Design review of a minibinder against a DUF7674 domain-containing protein

The target is a DUF7674 domain-containing protein from Bacillota, possibly a single domain of it.

Target sequence: MNKKSEEFLKVMLDFLPSADDAYRKSIADYGEVLETVIIEDIFMPEIIKLLSEERNINLLESIFKYFEEVSNDEDAHLKNIFSITVLEILGNDRTILGTAQKYMGTKTIQLQIEADRALGRI

Starting binder sequence: MNERLDRLYLLLRQFLIAVKKDNEGSVSDDDIREMIARRTKHLPPEEKEEMSAELFEYLVEFVESL

Backbone model:
Amino acid sequence: MNKKSEEFLKVMLDFLPSADDAYRKSIADYGEVLETVIIEDIFMPEIIKLLSEERNINLLESIFKYFEEVSNDEDAHLKNIFSITVLEILGNDRTILGTAQKYMGTKTIQLQIEADRALGRI
Amino acid sequence: MNERLDRLYLLLRQFLIAVKKDNEGSVSDDDIREMIARRTKHLPPEEKEEMSAELFEYLVEFVESL
Repeated sequence: MNKKSEEFLKVMLDFLPSADDAYRKSIADYGEVLETVIIEDIFMPEIIKLLSEERNINLLESIFKYFEEVSNDEDAHLKNIFSITVLEILGNDRTILGTAQKYMGTKTIQLQIEADRALGRI
Repeated sequence: MNERLDRLYLLLRQFLIAVKKDNEGSVSDDDIREMIARRTKHLPPEEKEEMSAELFEYLVEFVESL
């Protein structure tokens, strides 16, 4: 597993400590770290819930500030993982995407457009 | 392999690892086709057909290598 992808998972677990049990179960069940499965099935449902409720604004701001750091990272593999999991899922629903865009930095917005274009959405 | 195909391949191969383990070593062609269809449904029809066929070939080969 790429070092930057491993760091991404650790940072997300710090933001989302309730995900720790599911994260550990995933590794136990599959015998390896499947980072795209973990992000899509474990982290993104919690992020979607945070966006739909907008109750914990400070957490959302912290998460999307980190996403801007990821969006500006030079590691192409990390940005590819981020695009095909986080940005793809955020683009699935116009209402969720509209809310997420309130927290996105400039580079994340650019990558979101690229992800949606790659999927034929725009 | 174009960039869009590469990105979808990376995502779907990890999901197929999980599906195979969840199903006691079995992944059907229909499972693969459904996973592809969900990610290609917004593409223009000609591009959708071409990408789906190419992606299916790569994913079948990947599953057989597991």

All structures and binding effects described here are computed predictions, and none has been measured.

The first mutant, Gln14Glu+Arg39Lys, is predicted to hold the target more loosely than the starting design. On the binder's first helix, Gln14 lies against target Leu34 and Thr36 and hydrogen-bonds to Glu35 and Thr36, backbone included. On its second helix, Arg39 forms salt bridges with target Glu40 and Glu88. The mutant cannot be placed reliably, but glutamate would remove a hydrogen-bond donor and bring a negative charge beside target Glu35, a plausible cost. Neither edit is kept.

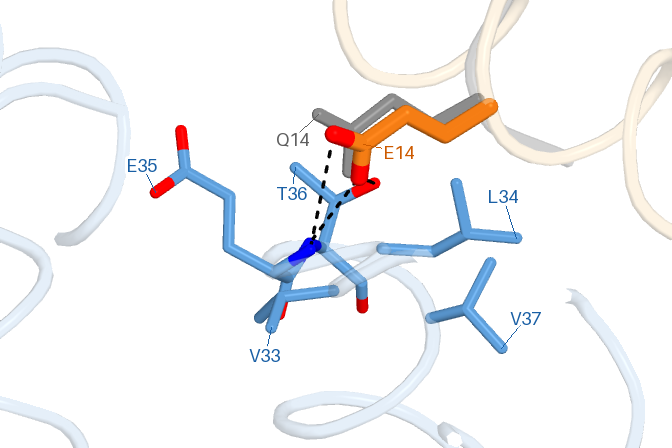
Gln14Glu with target Leu34, Glu35 and Thr36, showing the old side chain in gray, the new one in orange and target residues in blue. Dashes in these pictures mark polar contacts in a single prediction; the discussion ignores those that don't recur across predictions.

If the binder acquires Leu10Tyr+Phe15Gly, the complex is expected to be more stable. Binder Leu10 rests on target Ile81 and Ile84, whereas tyrosine reaches across Glu35, Thr36, His77 and Ile81 and hydrogen-bonds to Glu35. Binder Phe15 covers target Val37, Glu40 and Asp41, while glycine only grazes Val37. The gain may come from the tyrosine, from taking a greasy ring away from acidic residues, or from both. This becomes the best design so far.

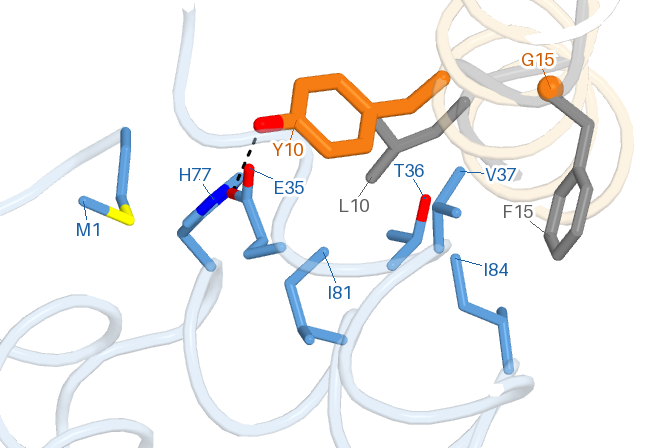
Leu10Tyr+Phe15Gly with target Glu35, Thr36, Val37, His77, Ile81 and Ile84.

In predicted binding, Tyr10Gln+Ile17His is a large step backward from the best design so far. It gives up the new tyrosine ring along with binder Ile17, which sits on target Leu34 farther along the first helix. No dependable arrangement emerges, so lost nonpolar packing is only a likely explanation.

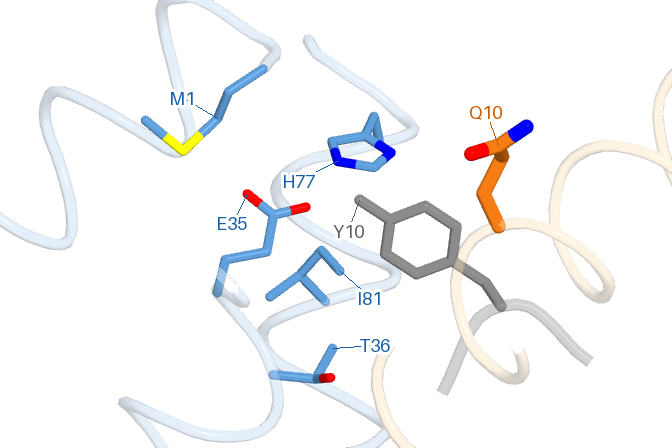
Tyr10Gln with target Glu35, Thr36, His77 and Ile81.

Introduced into the binder, Gln14Ser+Ile17Met severely compromises computed affinity. Both original residues touch target Leu34, and the mutant's own contacts are uncertain. Serine is probably too short to reproduce the glutamine's hydrogen bonds, and flexible methionine may fit less snugly than branched isoleucine.

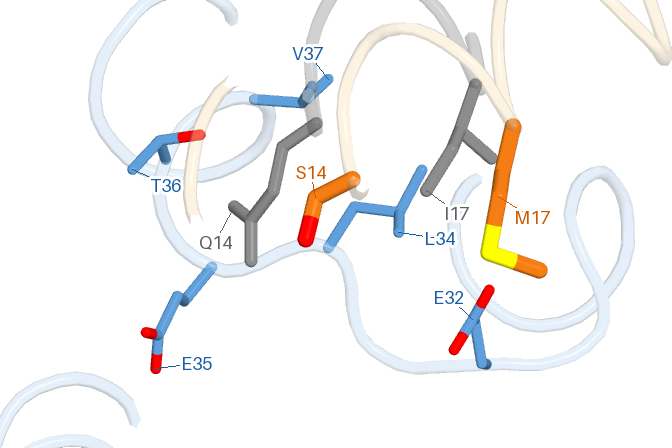
Gln14Ser+Ile17Met with target Glu32, Leu34, Glu35 and Thr36.

Gln14Met+Ala18Leu leaves the modelled hold on the target far looser than that of the best design so far. Methionine has roughly glutamine's length but lacks the amide that bonds to target Glu35 and Thr36. Leucine adds bulk where binder Ala18 meets target Tyr30. Either could be responsible, and there is no trustworthy structure to decide between them.

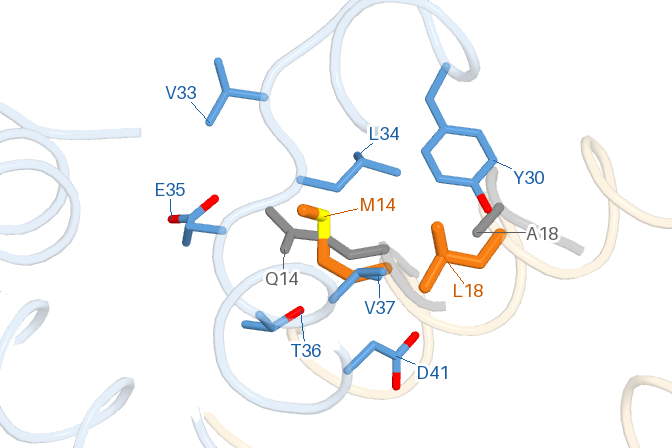
Gln14Met+Ala18Leu overlaid on the earlier design's pose, with target Tyr30, Leu34, Glu35 and Thr36.

With Arg4Phe+Tyr10Asn, the complex is predicted to be much less stable. Binder Arg4, near the start of the first helix, hydrogen-bonds to the backbone of target Ala118, which a phenylalanine side chain cannot do. Asparagine is probably too small to span the tyrosine's site between target Glu35 and Ile81. Both readings rest on the old contacts, since the mutant's placement is unresolved.

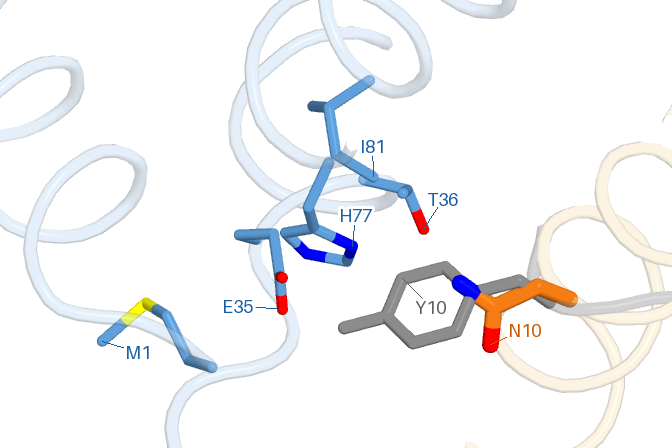
Tyr10Asn overlaid on the earlier design's pose, with target Glu35, Thr36, His77 and Ile81.

For computed binding, Tyr10Ala+Leu11Lys is a major setback from the best design so far. Binder Leu11 touches target Thr36 and Ile84, while lysine forms salt bridges with Glu40 and Glu88 and bonds to the Ile84 backbone. That looks favorable, but alanine abandons the tyrosine's contacts and merely brushes target Ile84. Binder Gln14 also loses a hydrogen bond to target Glu35, and binder Arg39 its bridge to target Glu88. These losses may outweigh whatever the lysine offers.

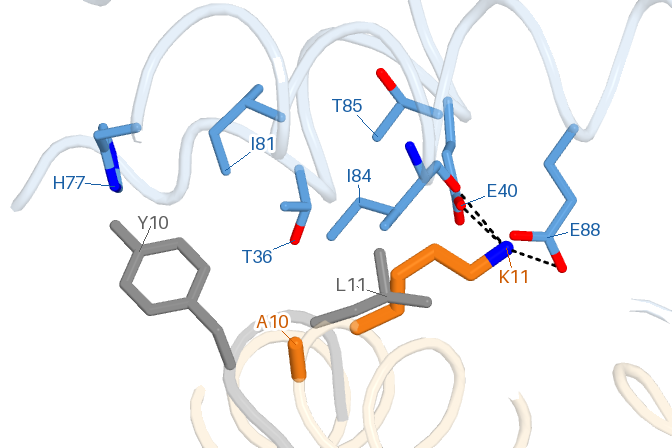
Tyr10Ala+Leu11Lys with target Thr36, Glu40, Ile81, Ile84 and Glu88.

Placed in the binder, Tyr10Phe+Ala18Arg lowers the expected affinity. Phenylalanine preserves the tyrosine's packing but cannot hydrogen-bond to target Glu35. Arginine keeps the alanine's contact with target Tyr30, reaches Val37 and pairs with Asp41, while binder Asp22 stops leaning on that Tyr30. The missing hydroxyl may matter, though the bulkier arginine could also be the cause.

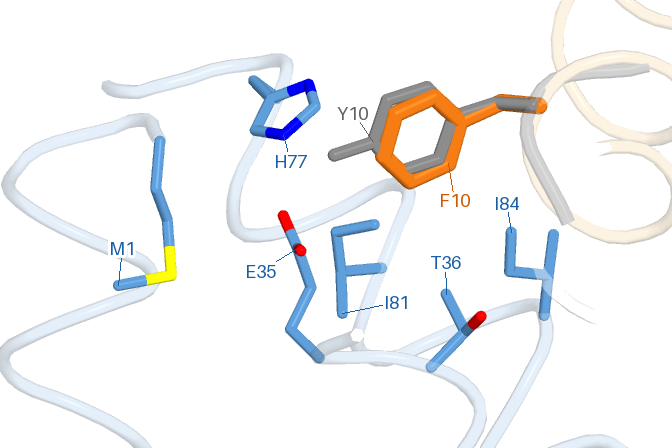
Tyr10Phe with target Glu35, Thr36, His77 and Ile81.

Lys21Asp+His42Lys makes the predicted grip much looser than that of the best design so far. Binder Lys21 lies along target Tyr30, and His42, in a binder loop, meets target Gly120 and Arg121. The mutant has no well-defined position. Aspartate may be too short to cover the target's tyrosine, and lysine may be repelled by its arginine.

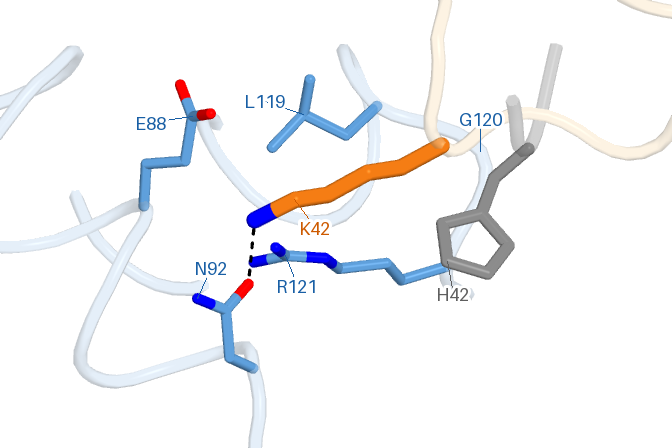
His42Lys with target Leu119, Gly120 and Arg121.

Once the binder takes on Glu3Tyr+Arg7Thr, the modelled complex is more stable. At the start of the first helix, binder Glu3 has no lasting contact, whereas tyrosine touches target Asn80. Binder Arg7 hydrogen-bonds to target Asn80 and Ser83 and touches Ile84, and threonine trades those bonds for packing across Asn80, Ile81 and Ile84. Binder Arg4 gains a salt bridge to target Glu88, and binder Leu8 replaces Leu11 against target Ile84. A compact residue at position 7 may let the helix settle better. Both edits are carried forward.

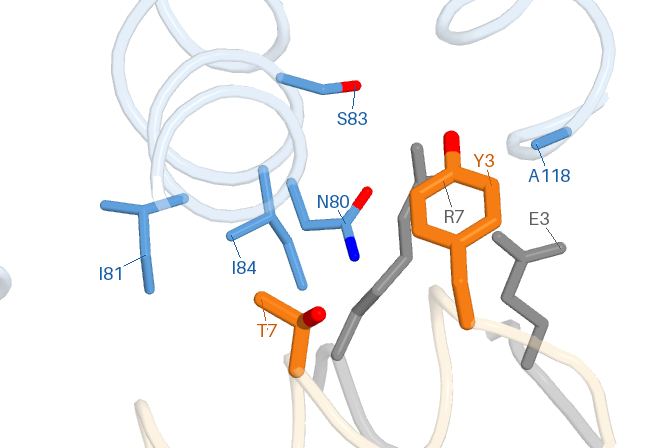
Glu3Tyr+Arg7Thr with target Asn80, Ile81, Ser83 and Ile84.

In terms of predicted binding, Gln14Arg+Arg39Lys falls far behind the best design so far. No reliable complex is obtained. Arginine is longer than glutamine and lacks its acceptor oxygen, so it probably fits poorly at target Glu35 and Thr36. Lysine retains the charge of binder Arg39, but may not bridge target Glu40 and Glu88 in the same way.

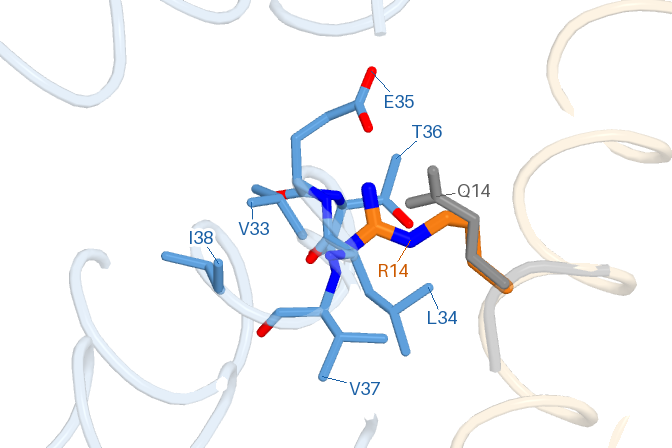
Gln14Arg overlaid on the earlier design's pose, with target Leu34, Glu35, Thr36 and Val37.

Introducing Tyr10Ser+Lys21Glu sharply reduces computed affinity. Serine offers a hydroxyl without the ring that carries it to target Glu35 and covers Ile81. Glutamate reverses the binder's charge beside target Tyr30, in an already acidic stretch. Both are plausible liabilities, although the new contacts cannot be established.

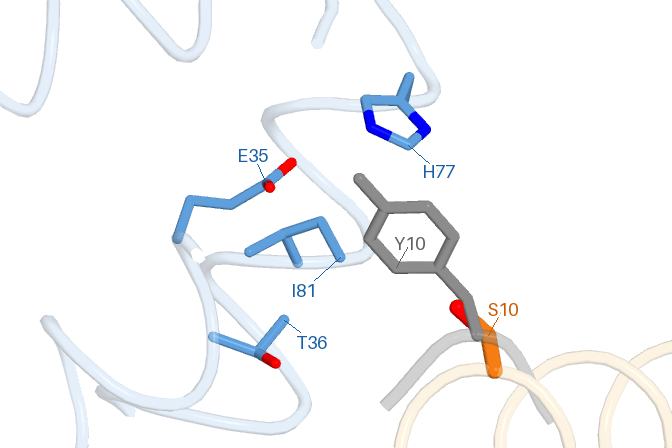
Tyr10Ser overlaid on the earlier design's pose, with target Glu35, Thr36, His77 and Ile81.

Thr7Arg+Tyr10Leu is expected to loosen the binder's hold relative to the best design so far. Both edits restore starting residues. Arginine bonds to target Asn80 and Ser83 and reaches Ala118, but gives up the threonine's contact with Ile81. Leucine still touches target Thr36 and Ile81, but loses Glu35 and His77. The decline is milder than in mutants with small or amide side chains at binder position 10, perhaps because some nonpolar packing survives.

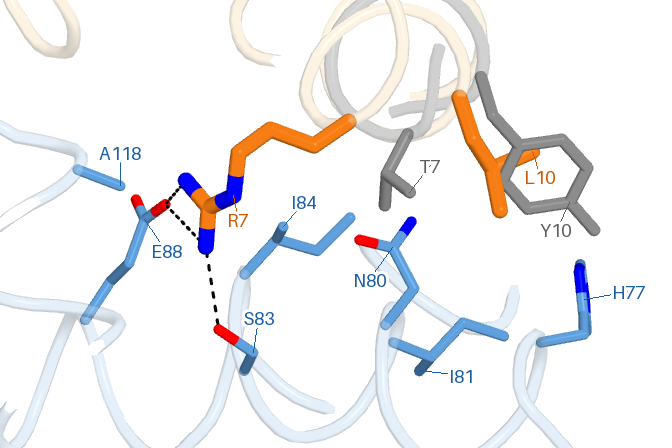
Thr7Arg+Tyr10Leu with target His77, Asn80, Ile81, Ser83 and Ile84.

Assuming the binder acquires Leu8Tyr+Leu11Lys, the complex is predicted to be more stable. On the first helix, Tyr8 keeps the leucine's contact with target Ile84 and adds packing and a hydrogen bond with Glu88. Binder Leu11 touches only target Thr36, whereas lysine also forms salt bridges with Glu40 and Glu88 and bonds to the Ile84 backbone. Binder Arg39 leaves those glutamates for target Leu119 and the Ala118 backbone. Both edits are kept. The same lysine appears in the much weaker Tyr10Ala mutant, which suggests that the alanine is the problem there, although the surrounding sequence also differs.

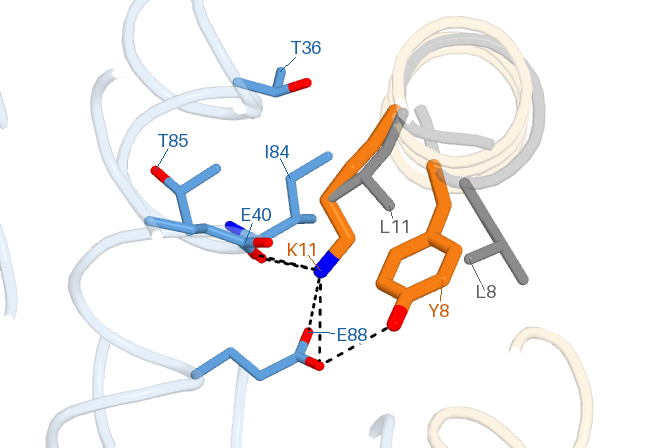
Leu8Tyr+Leu11Lys with target Thr36, Glu40, Ile84 and Glu88.

In modelled binding, Ile17Trp+Ala18Val is a long step back from the best design so far. Tryptophan stays on target Leu34 and adds a hydrogen bond to the Tyr30 backbone, while valine stays on target Tyr30 and adds Val37. Binder Tyr8 loses its hydrogen bond to target Glu88, which pairs with binder Arg4 instead. These contacts do not explain so large a drop, though crowding is possible.

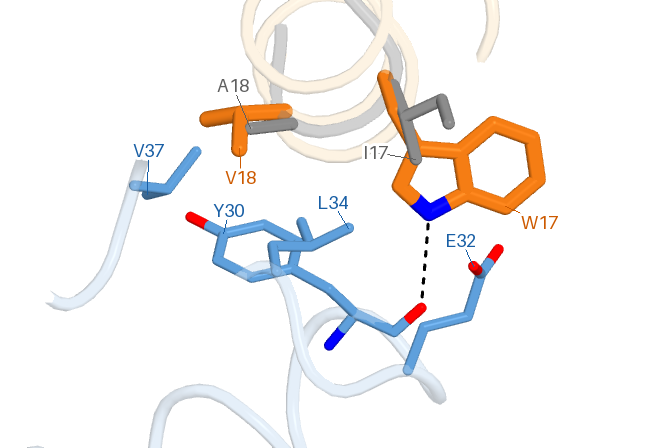
Ile17Trp+Ala18Val with target Tyr30, Glu32, Leu34 and Val37.

Put into the binder, Tyr3Glu+Thr7Arg gives a much poorer predicted affinity. Binder Tyr3 by now only skims target Asn80, and glutamate finds no steady partner. Arginine leaves the threonine's site on target Asn80 and Ile81, bonding to Ser83 and extending over Ile84 to Ala115 and Ala118. The binder shifts, and its Tyr8 moves from target Ile84 and Glu88 to Leu119. Position 7 seems the likelier cause, but it is not tested alone.

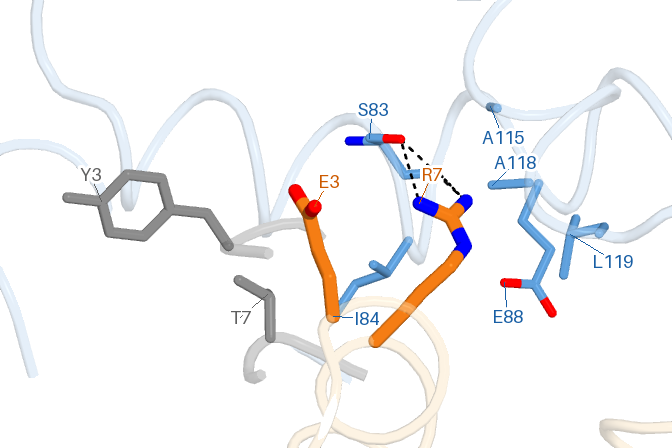
Tyr3Glu+Thr7Arg with the old binder overlaid on the new pose, beside target Ser83, Ile84, Glu88, Ala115 and Ala118.

Arg4Tyr+Ala18Gly leaves the computed hold about where it is in the best design so far. Binder Arg4, which now touches target Asn80 and bonds to Ser83, gives way to a tyrosine lying on target Ile84 and Ala118. Glycine reduces the alanine's packing against target Tyr30 to faint contact with Tyr30 and Leu34. Both edits may be tolerated, or their effects may cancel. Neither is adopted.

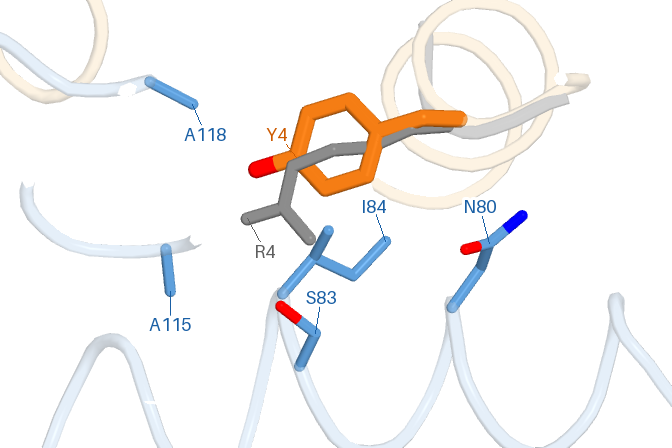
Arg4Tyr with target Asn80, Ser83, Ile84 and Ala118.

With Thr7Tyr+Ile17His in the binder, the complex is expected to be far less stable. Tyrosine retains the threonine's partners and adds a hydrogen bond to target His77, while histidine remains on target Leu34 and bonds to Glu32. Farther away, binder Arg39 loses target Ala118 and Leu119, and binder His42 loses target Gly120. The local contacts do not account for the result, but the larger side chains may disturb how the whole binder sits.

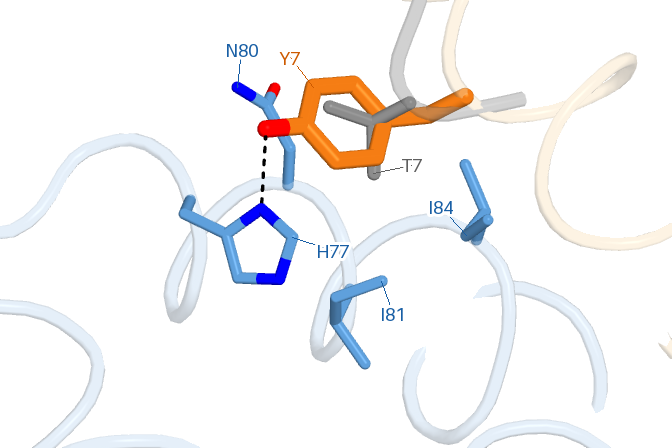
Thr7Tyr with target His77, Asn80, Ile81 and Ile84.

For predicted binding, Gln14Arg+Ile17Thr is a large loss against the best design so far. The mutant cannot be positioned with confidence. Arginine again probably disrupts the glutamine's bonds to target Glu35 and Thr36, and threonine offers target Leu34 less nonpolar surface than isoleucine does.

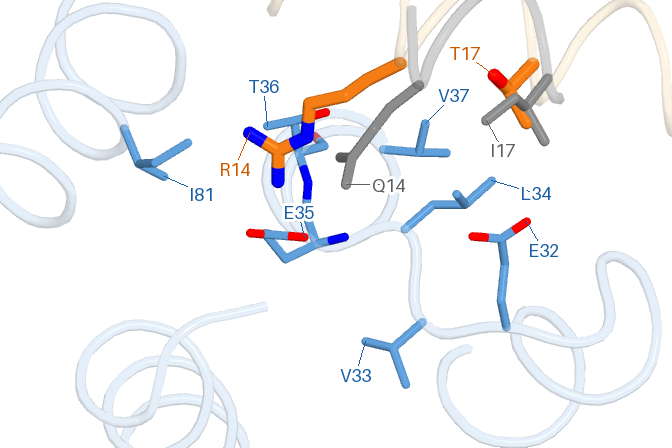
Gln14Arg+Ile17Thr overlaid on the earlier design's pose, with target Glu32, Leu34, Glu35 and Thr36.

The best design overall carries Glu3Tyr+Arg7Thr+Leu8Tyr+Leu10Tyr+Leu11Lys+Phe15Gly. It is predicted to bind far better than the starting design, and its interface is modelled with confidence.

Final binder sequence: MNYRLDTYYYKLRQGLIAVKKDNEGSVSDDDIREMIARRTKHLPPEEKEEMSAELFEYLVEFVESL

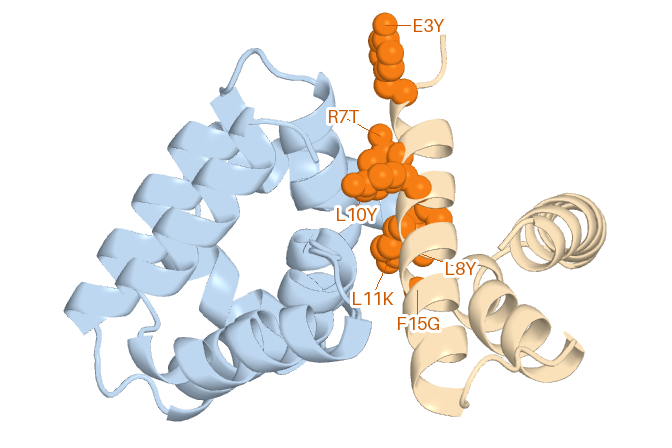
The whole final complex, with the target in pale blue, the binder in pale orange and side chains that differ from the start as orange spheres.

The predictions favor a binder whose first helix carries most of the interface, though every mutant pairs its edits, so preferences at single positions are inferences. The most consistent are glutamine at binder position 14, whose amide suits target Glu35 and Thr36, and tyrosine at position 10, which combines a ring against target Thr36 and Ile81 with a hydrogen bond to Glu35. Every mutant that replaces either residue has weaker predicted binding.

Around these, the predictions favor a compact threonine at binder position 7 against target Asn80, Ile81 and Ile84, a tyrosine at position 8 spanning target Ile84 and Glu88, and a positively charged lysine at position 11 between target Glu40 and Glu88. Binder position 17 appears best served by isoleucine on target Leu34, and position 18 by a very small residue beside target Tyr30. Binder Lys21 and Asp22 also meet that tyrosine, while binder Arg39 and His42 cover the target's end from Ala118 to Arg121. Binder position 15 can do without a large ring, and position 4 seems open to variation.

The predictions argue against small or amide side chains at binder position 10, arginine or tyrosine at 7, added bulk at 18 and acidic residues at 21. They also argue against choosing an edit just for a new hydrogen bond or salt bridge, since several mutants gain one locally, lose contacts elsewhere and are predicted to bind more weakly.